# Side-chain changes in a minibinder against a GNAT N-acetyltransferase

The target is a GNAT superfamily N-acetyltransferase from Micromonosporaceae.

Target sequence: MMNQIAVRVADPEDGMTIAALQKTTWQATYGEWIPDVVAGLDLSRTAHNWSAAATRHGQRVAVAEGPDGIQGFAWSGPPEESEPEGTGELLALYVLPEAQGRGVGSLLLADSMTWLSAQGYTGCVVWALERYAPARRFYERSGFVPASATRFWRGLTEVRHWRDLR

Starting binder sequence: EKLSNEEAYEIIEKLKGKDLKGAEDIRLIVKDDGGLQVYFSKDDEFLMLRYLPTEDGDYKLVKKEKRRSLR

A model of the two together, with the target as the first chain:
């Protein structure tokens, strides 16, 4: 029942559910810092983009689904920014606030790392907000090491984290 | 030393008057050589600009590349 969370590849029909989850998690995570960016997230456009991404080759959109529906999602693939050869990226990982602390993020991360390794990547990067300690602790407990490189995004600073997949 | 949030903001604002005119969703990465990689959207395109630092404390554009956003 409560511990029956399974990770699966997203279907195009999941697009609106993922978009709504993204907006909810963005509000909870970024709402105090960049409220206009959160408010400006267009659900219809975002849902369309996730539906398209669910079928795109070379990347993976996965959802964590339980009895009450989808509780989180992750997006993995080649890095958008330049990275060393063999580097994949965890491009997004979001868990509904009410589902946090129950292992959903760990399931999604494990799925993402397994998939990236199966694609032949030897390392994985993720960018985490410098000021959002819970996400940074999660990645560090999961074997990621923070690096000196930083990225400025939407007025916020993100820190590069890297993990070996071999 | 990594770029402060204030320093990054000032650089982006200066570039918005030049190479980033009309750009949205700007991401700026400082490279180990002190150069910049700036990613942004404009006119339904996702673009990257590469800059190298100059001795007078400015930046010189050295590459422009159209990219495919996964987002």
């Amino acid at each position: 029942m409560m511990n029956q969370i399974a990770v699966r590849v997203a279907d195009p029909e999941d697009g609106m559910t993922i978009a709504a989850l993204q907006k909810t998690t963005w509000q909870a995570t970024y709402g105090e810092w960049i409220p206009d960016v959160v408010a400006g997230l267009d659900l219809s456009r975002t849902a369309h983009n996730w539906s398209a991404a669910a079928t795109r080759h070379g990347q993976r959109v996965a959802v964590a689904e339980g009895p009450d529906g989808i509780q989180g999602f992750a997006w993995s693939g080649p890095p958008e920014e330049s990275e060393p050869e063999g580097t994949g990226e965890l491009l997004a990982l979001y868990v509904l606030p009410e589902a946090q602390g129950r292992g959903v993020g760990s399931l999604l991360l494990a799925d993402s790392m397994t998939w990236l390794s199966a694609q032949g990547y030897t390392g994985c990067v993720v960018w985490a907000l410098e000021r959002y300690a819970p996400a940074r602790r999660f990645y560090e407990r999961s074997g990621f090491v923070p690096a000196s490189a930083t990225r400025f995004w939407r007025g916020l600073t993100e820190v590069r984290h890297w993990r070996d997949l071999r | 030393e990594k770029l402060s949030n204030e320093e990054a903001y000032e650089i982006i604002e200066k570039l918005k008057g030049k190479d980033l005119k009309g750009a949205e969703d700007i991401r700026l990465i400082v490279k180990d050589d002190g150069g910049l990689q700036v990613y942004f959207s404009k006119d339904d395109e996702f673009l990257m600009l590469r800059y190298l630092p100059t001795e007078d404390g400015d930046y010189k554009l050295v590459k422009k590349e159209k990219r495919r956003s996964l987002r």

All structures and binding effects here are computed rather than measured, so experiments could show something different.

## Step 1: L28Y

The predicted effect of L28Y is to weaken binding relative to the starting design. L28 sits in the binder's first strand, where its backbone hydrogen-bonds to the backbone of target F152. Tyrosine has the same backbone groups, yet this variant cannot be placed reliably on the target. Its larger, more polar side chain may fit poorly where the strands meet. The starting design stays in the lead.

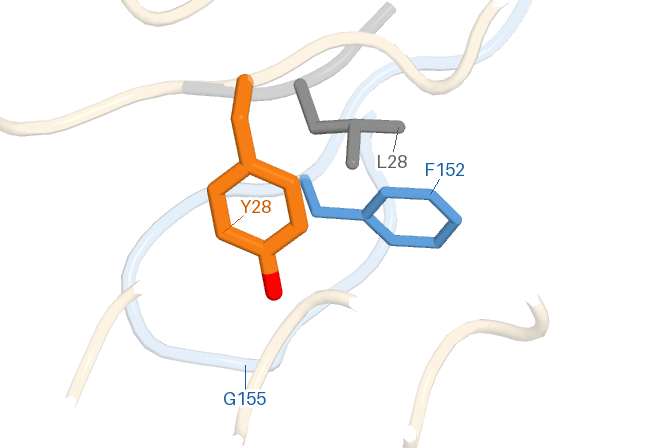
Binder change L28Y beside target F152 and G155, with the old side chain in gray, the new one in orange and target residues in blue. These views use one predicted model apiece and draw its polar contacts as dashes; only those that persist from model to model count as bonds in the text.

## Step 2: Q37E

The Q37E form of the binder is predicted to grip the target more tightly. In the binder's second strand, both glutamine and glutamate only graze target S82. The change adds a negative charge with little difference in size, but the contacts do not explain the gain. The Q37E variant becomes the best design so far.

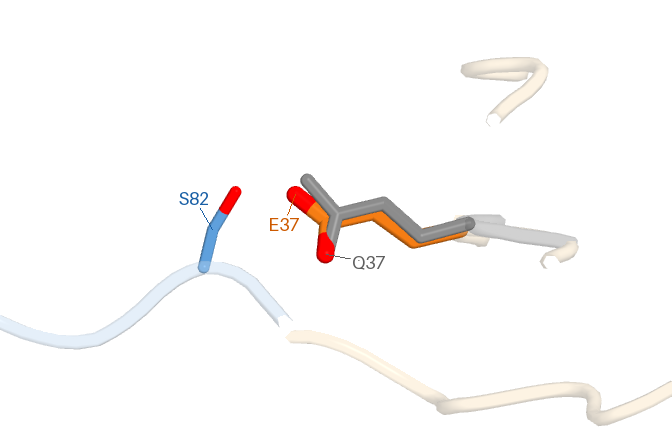
Binder change Q37E beside target S82.

## Step 3: I29G

With I29G, the predicted binding outlook is strongly negative. I29, in the binder's first strand, rests against target E81, W127 and R151, whereas glycine only brushes target T150 and R151. Binder V30 also loses its backbone hydrogen bond to target T150, and binder L70 no longer presses against target E80. Glycine has no side chain and makes a backbone more flexible, so it probably both leaves a gap and loosens the strand. I29 stays.

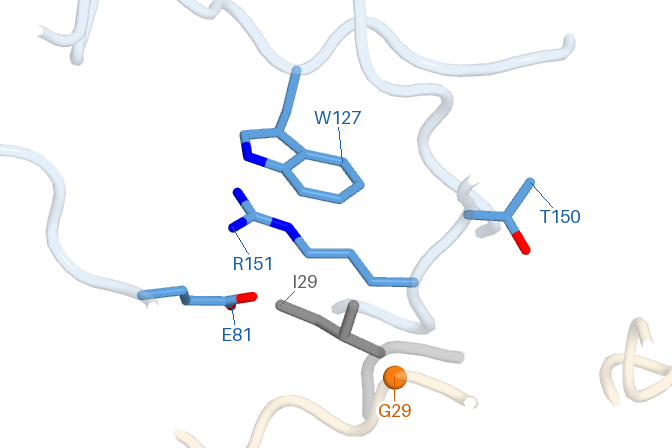
Binder change I29G among target E81, W127, T150 and R151.

## Step 4: K2G

K2G is expected to leave binding about as it is. Position 2 lies in a loop at the binder's N-terminus, and neither lysine nor glycine keeps a lasting contact with the target. There seems to be little to lose here, and the best design so far retains K2.

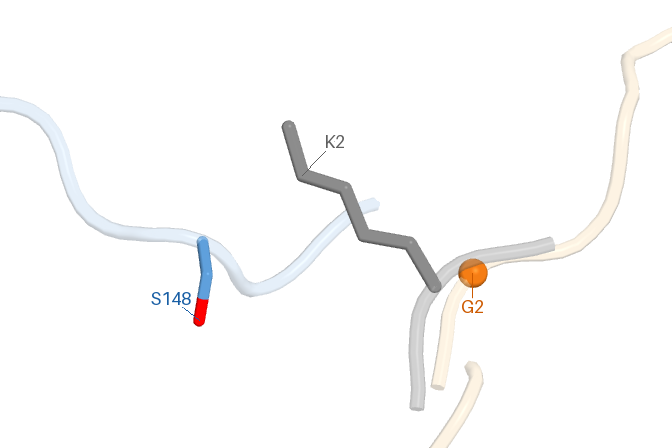
Binder change K2G with target S148.

## Step 5: L28Q

The L28Q form is predicted to hold the target far less tightly. In the best design so far, binder L28 lies against target F152 as well as bonding to its backbone. With glutamine, no dependable bound arrangement emerges. A polar amide is probably a poor substitute for leucine's hydrocarbon beside an aromatic ring, since burying it costs hydrogen bonds to water. The change is dropped.

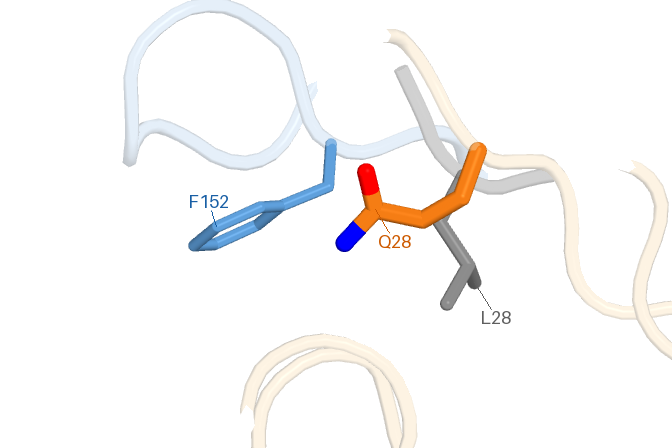
Binder change L28Q beside target F152.

## Step 6: K2N

For K2N, the computed binding outlook is neutral. Where lysine has no stable partner, asparagine in this binder loop touches target T150 and hydrogen-bonds to it. A new contact need not bring a net gain: the cost of ordering a loose chain end and displacing water may cancel it. K2 is kept.

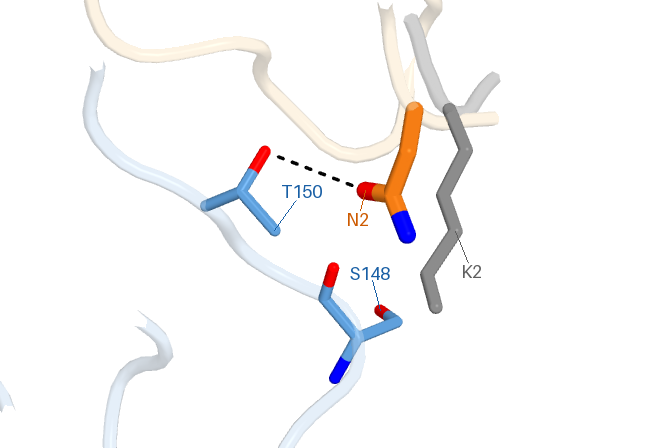
Binder change K2N with target S148 and T150.

## Step 7: I29L

I29L leaves predicted binding roughly unchanged. Leucine meets target E81, W127 and R151 as isoleucine does, although neighboring binder V30 loses its backbone hydrogen bond to target T150. Read alongside I29G, this suggests that hydrophobic bulk matters more here than where the side chain branches. The best design so far keeps I29.

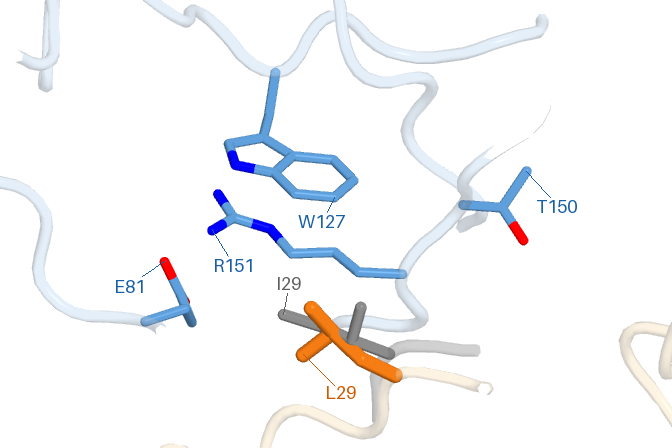
Binder change I29L among target E81, W127, T150 and R151.

## Step 8: V30H

The V30H form is expected to grip the target more firmly. Valine and histidine at this position in the binder's first strand make the same backbone-to-backbone hydrogen bond with target T150. The histidine ring finds no new partner, so the contacts leave the improvement unexplained. V30H is carried forward with Q37E.

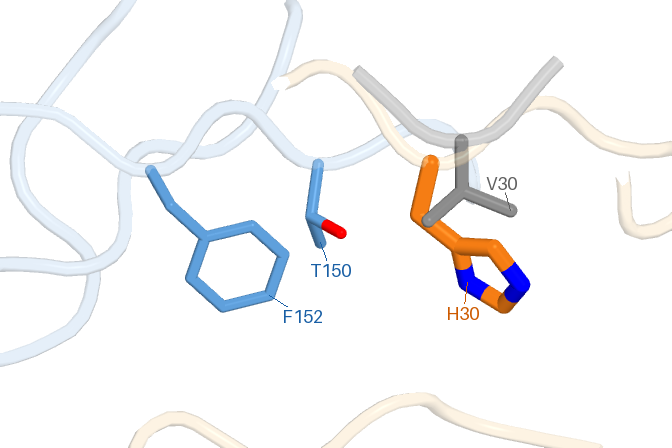
Binder change V30H beside target T150 and F152.

## Step 9: R67M

The modelled binding outlook for R67M is negative. R67, in the binder's C-terminal loop, hydrogen-bonds to the backbone of target E80, while methionine merely skims target E80 and S82. Methionine is also long and flexible, but it lacks arginine's hydrogen-bond donors and positive charge. Either loss could matter beside this acidic target loop. R67 stays.

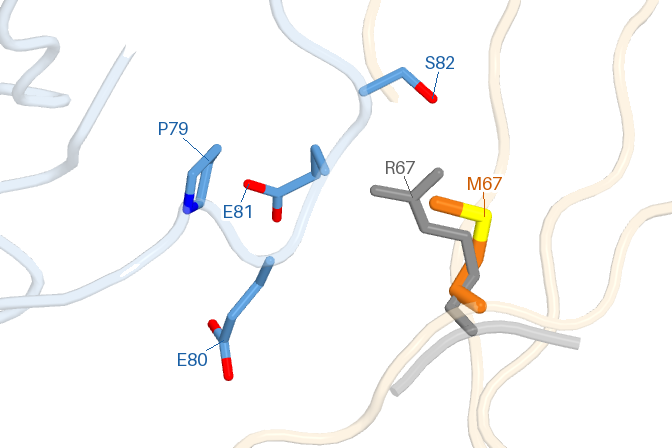
Binder change R67M alongside target P79, E80, E81 and S82.

## Step 10: L28A

What L28A does to predicted binding is weaken it. Alanine preserves the binder strand's backbone hydrogen bond with target F152 but gives up leucine's packing against that residue, which suggests that the side chain contributes in its own right. With tyrosine and glutamine also faring worse, the position appears to need both a suitable size and a nonpolar surface. L28 is retained.

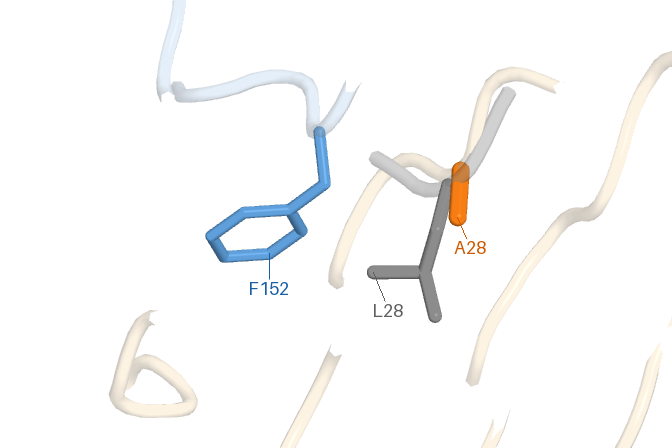
Binder change L28A beside target F152.

## Step 11: G35S

The G35S form is predicted to hold the target more tightly. Neither residue at this position in the binder's second strand makes a persistent target contact, but binder K31 gains a hydrogen bond to the backbone of target S82. Serine allows fewer backbone shapes than glycine, so it may help indirectly by steadying the stretch that positions K31. G35S joins Q37E and V30H in the best design so far.

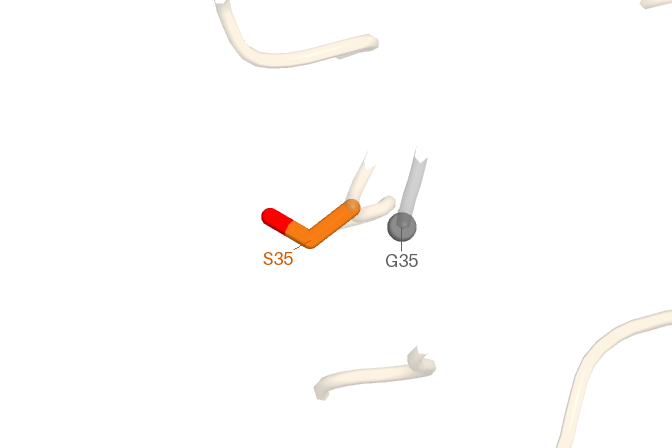
Binder change G35S, with no target residue near enough to be drawn.

## Step 12: R27K

For R27K, the predicted binding outlook is unfavorable. R27, in the binder's first strand, forms salt bridges with target E80 and E81 and leans on target W153, close to the like charge of target R151. Lysine keeps all of these and also presses against R151, so no lost contact explains the result. Arginine's flat, spread-out charged group may simply suit this mix of charged and aromatic neighbors better. R27 stays.

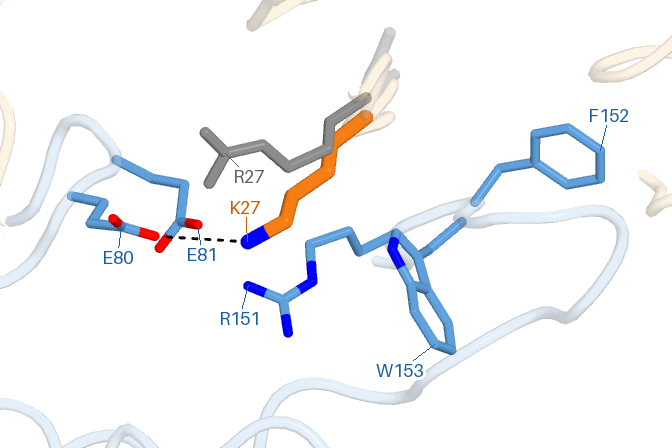
Binder change R27K among target E80, E81, R151, F152 and W153.

## Step 13: Y39S

Y39S is expected to weaken binding greatly. From the binder's second strand, Y39 lies against target E81 and hydrogen-bonds to both the backbone and side chain of target S82. The much shorter serine has no lasting target contact, and binder R27 loses its salt bridge to E81.

New hydrogen bonds do form, from binder E37 to target S82 and from binder R67 to the backbone of target E81, but they evidently do not compensate. A hydroxyl without the ring's reach and surface appears insufficient, and Y39 is kept.

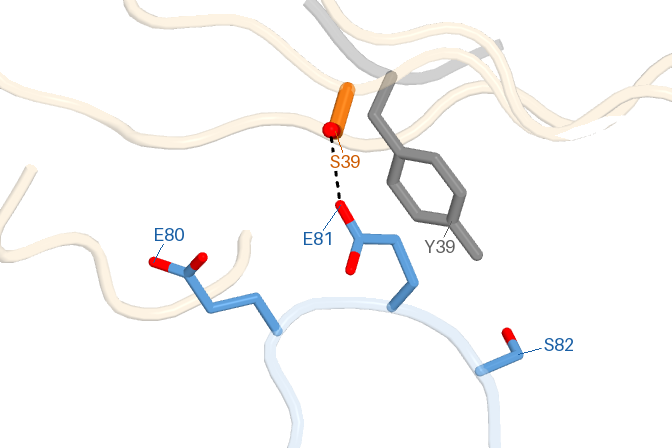
Binder change Y39S beside target E80, E81 and S82.

## Step 14: Y39K

The Y39K form has a far looser predicted grip on the target. Lysine trades tyrosine's contacts for a salt bridge with target E81 and a hydrogen bond to the backbone of target E80. Binder N5 gains contact with target F152, but binder I29 parts from target W127, binder R67 loses its hydrogen bond to E80, and binder L70 its packing there.

Together with Y39S, this suggests that tyrosine's shape and its bonds to target S82 are hard to replace, even with a complementary charge. The change is set aside.

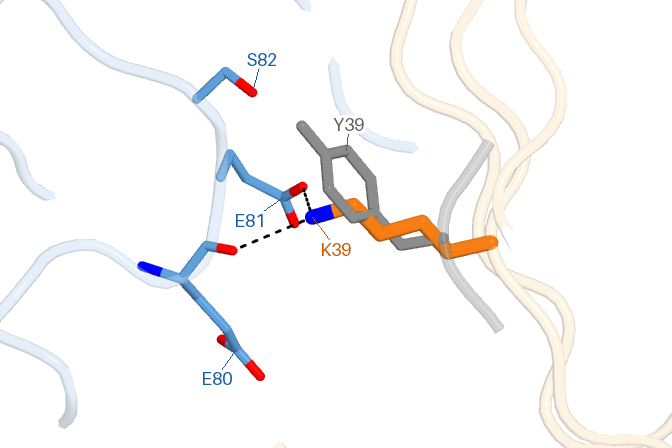
Binder change Y39K beside target E80, E81 and S82.

## Step 15: L70K

With L70K, the computed binding outlook is negative. L70, in the binder's C-terminal loop, nestles among target W75, P78, E80 and L91, and its backbone hydrogen-bonds to E80. Lysine still touches W75 and E80 but loses P78, L91 and the hydrogen bond. Despite the nearby glutamate, this patch is mostly nonpolar and probably prefers a branched hydrocarbon to a charged tip. L70 stays.

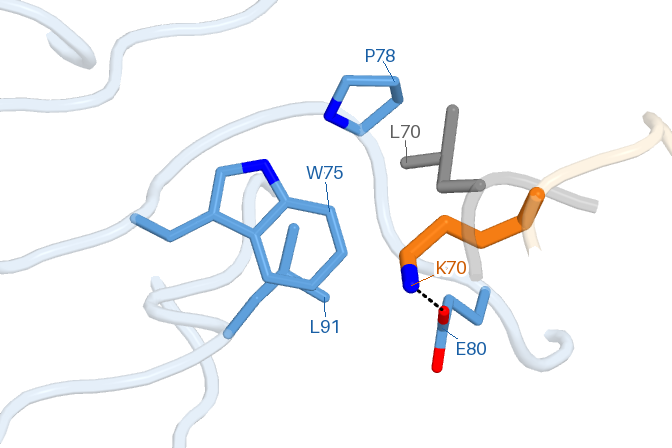
Binder change L70K among target W75, P78, E80 and L91.

## Step 16: A8K

The modelled effect of A8K is to weaken binding. A8, in the binder's first helix, sits against target F152. Lysine keeps that contact and adds hydrogen bonds to target T150 and T157, but the surroundings rearrange. Binder N5 and I12 come against F152 while binder L3 and L28 lose their packing on it, and N5 loses its hydrogen bond to the backbone of target G155. The longer side chain may disturb a close fit that alanine allows. A8 is retained.

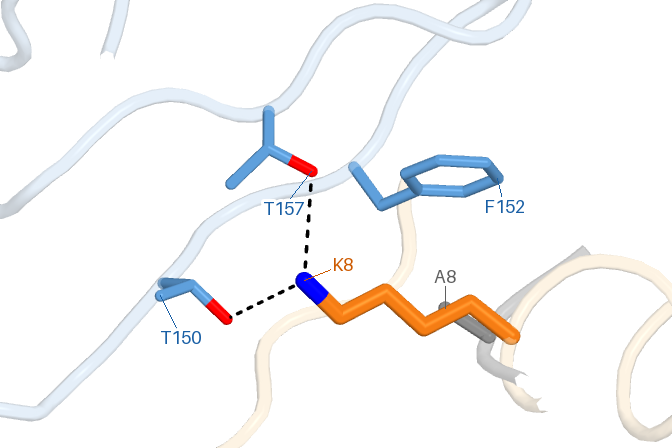
Binder change A8K with target T150, F152 and T157.

## Step 17: N5S

The N5S form is predicted to grip the target about as tightly as the best design so far. N5, in the binder's first helix, hydrogen-bonds to target T157 and the backbone of target G155, whereas serine makes only glancing contact with target F152 and T157. Binder L3 also leaves F152, and binder K31 and D32 lose their bonds to the backbones of target S82 and A149, respectively. The contacts do not show why these losses cost so little. With no gain, the change is not adopted.

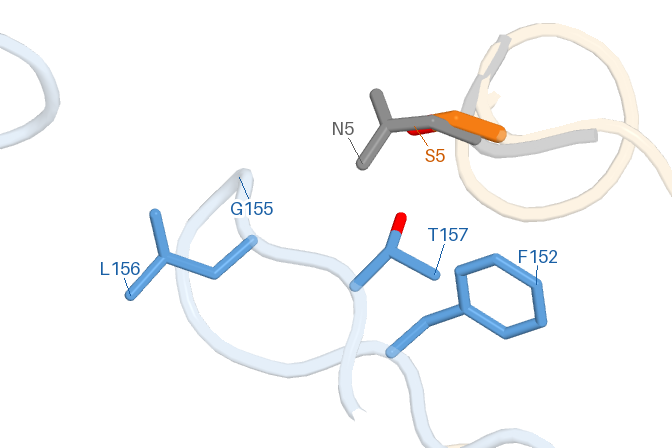
Binder change N5S with target F152, G155, L156 and T157.

## Step 18: K31P

The expected binding outlook for K31P is negative. K31, at the end of the binder's first strand, hydrogen-bonds to the backbone of target S82, while proline only just reaches target A149. N5S loses the same bond without a clear penalty, so that loss may not be the whole cause. Proline's rigid ring and missing backbone NH could also distort the strand. K31 stays.

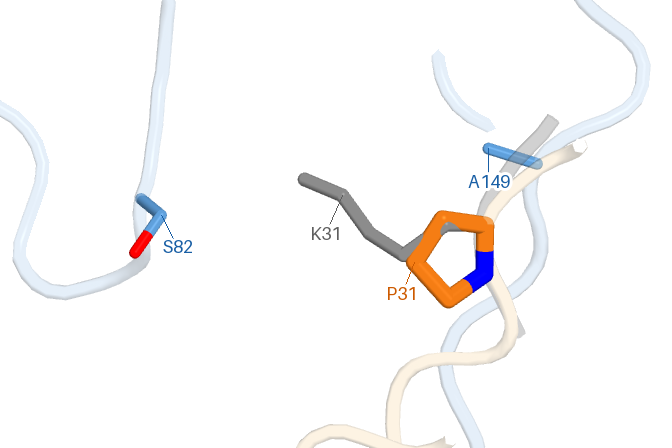
Binder change K31P with target S82 and A149.

## The design with Q37E, V30H and G35S

The best design overall carries Q37E, V30H and G35S. Its predicted binding is far better than that of the starting design, and its interface is modelled with confidence.

Final binder sequence: EKLSNEEAYEIIEKLKGKDLKGAEDIRLIHKDDGSLEVYFSKDDEFLMLRYLPTEDGDYKLVKKEKRRSLR

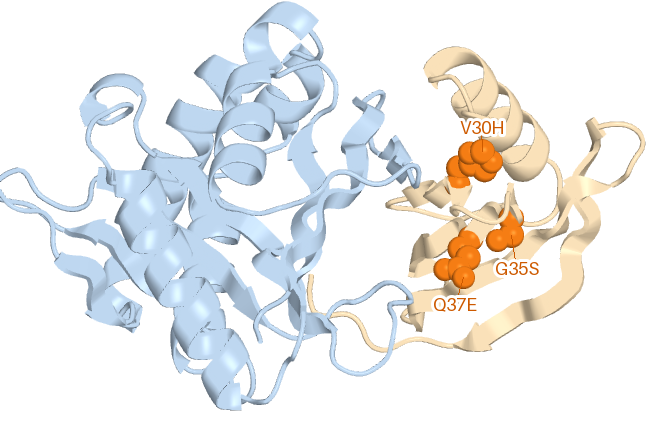
The whole final complex, with the target in pale blue, the binder in pale orange and the side chains changed by Q37E, V30H and G35S as orange spheres.

## What this target wants from a binder

The predictions favor a binder strand that pairs with the backbone of target F152 and T150 through positions 28 and 30, supported by medium-sized hydrophobic side chains. Leucine does best among the residues tried at binder position 28, and isoleucine or leucine serves at 29. On the binder's helix, small A8 suits the space beside target F152 better than lysine.

Along the target loop from E80 to S82, the predictions favor tyrosine at binder position 39, for both packing and hydrogen bonds, and arginine at 27 and 67. Binder L70 supplies the nonpolar side chain for the patch formed by target W75, P78 and L91. Binder H30, S35 and E37 each improve predicted binding without a new target contact of their own, while positions 2 and 5 tolerate the changes tried.

The changes most worth avoiding, by these predictions, are glutamine at binder position 28, glycine at 29, and serine or lysine at 39. Proline at 31 is also disfavored. So is trading a close fit for new polar contacts: lysine at 8 or 39 makes new bonds to the target, yet disturbs neighboring contacts and lowers predicted binding.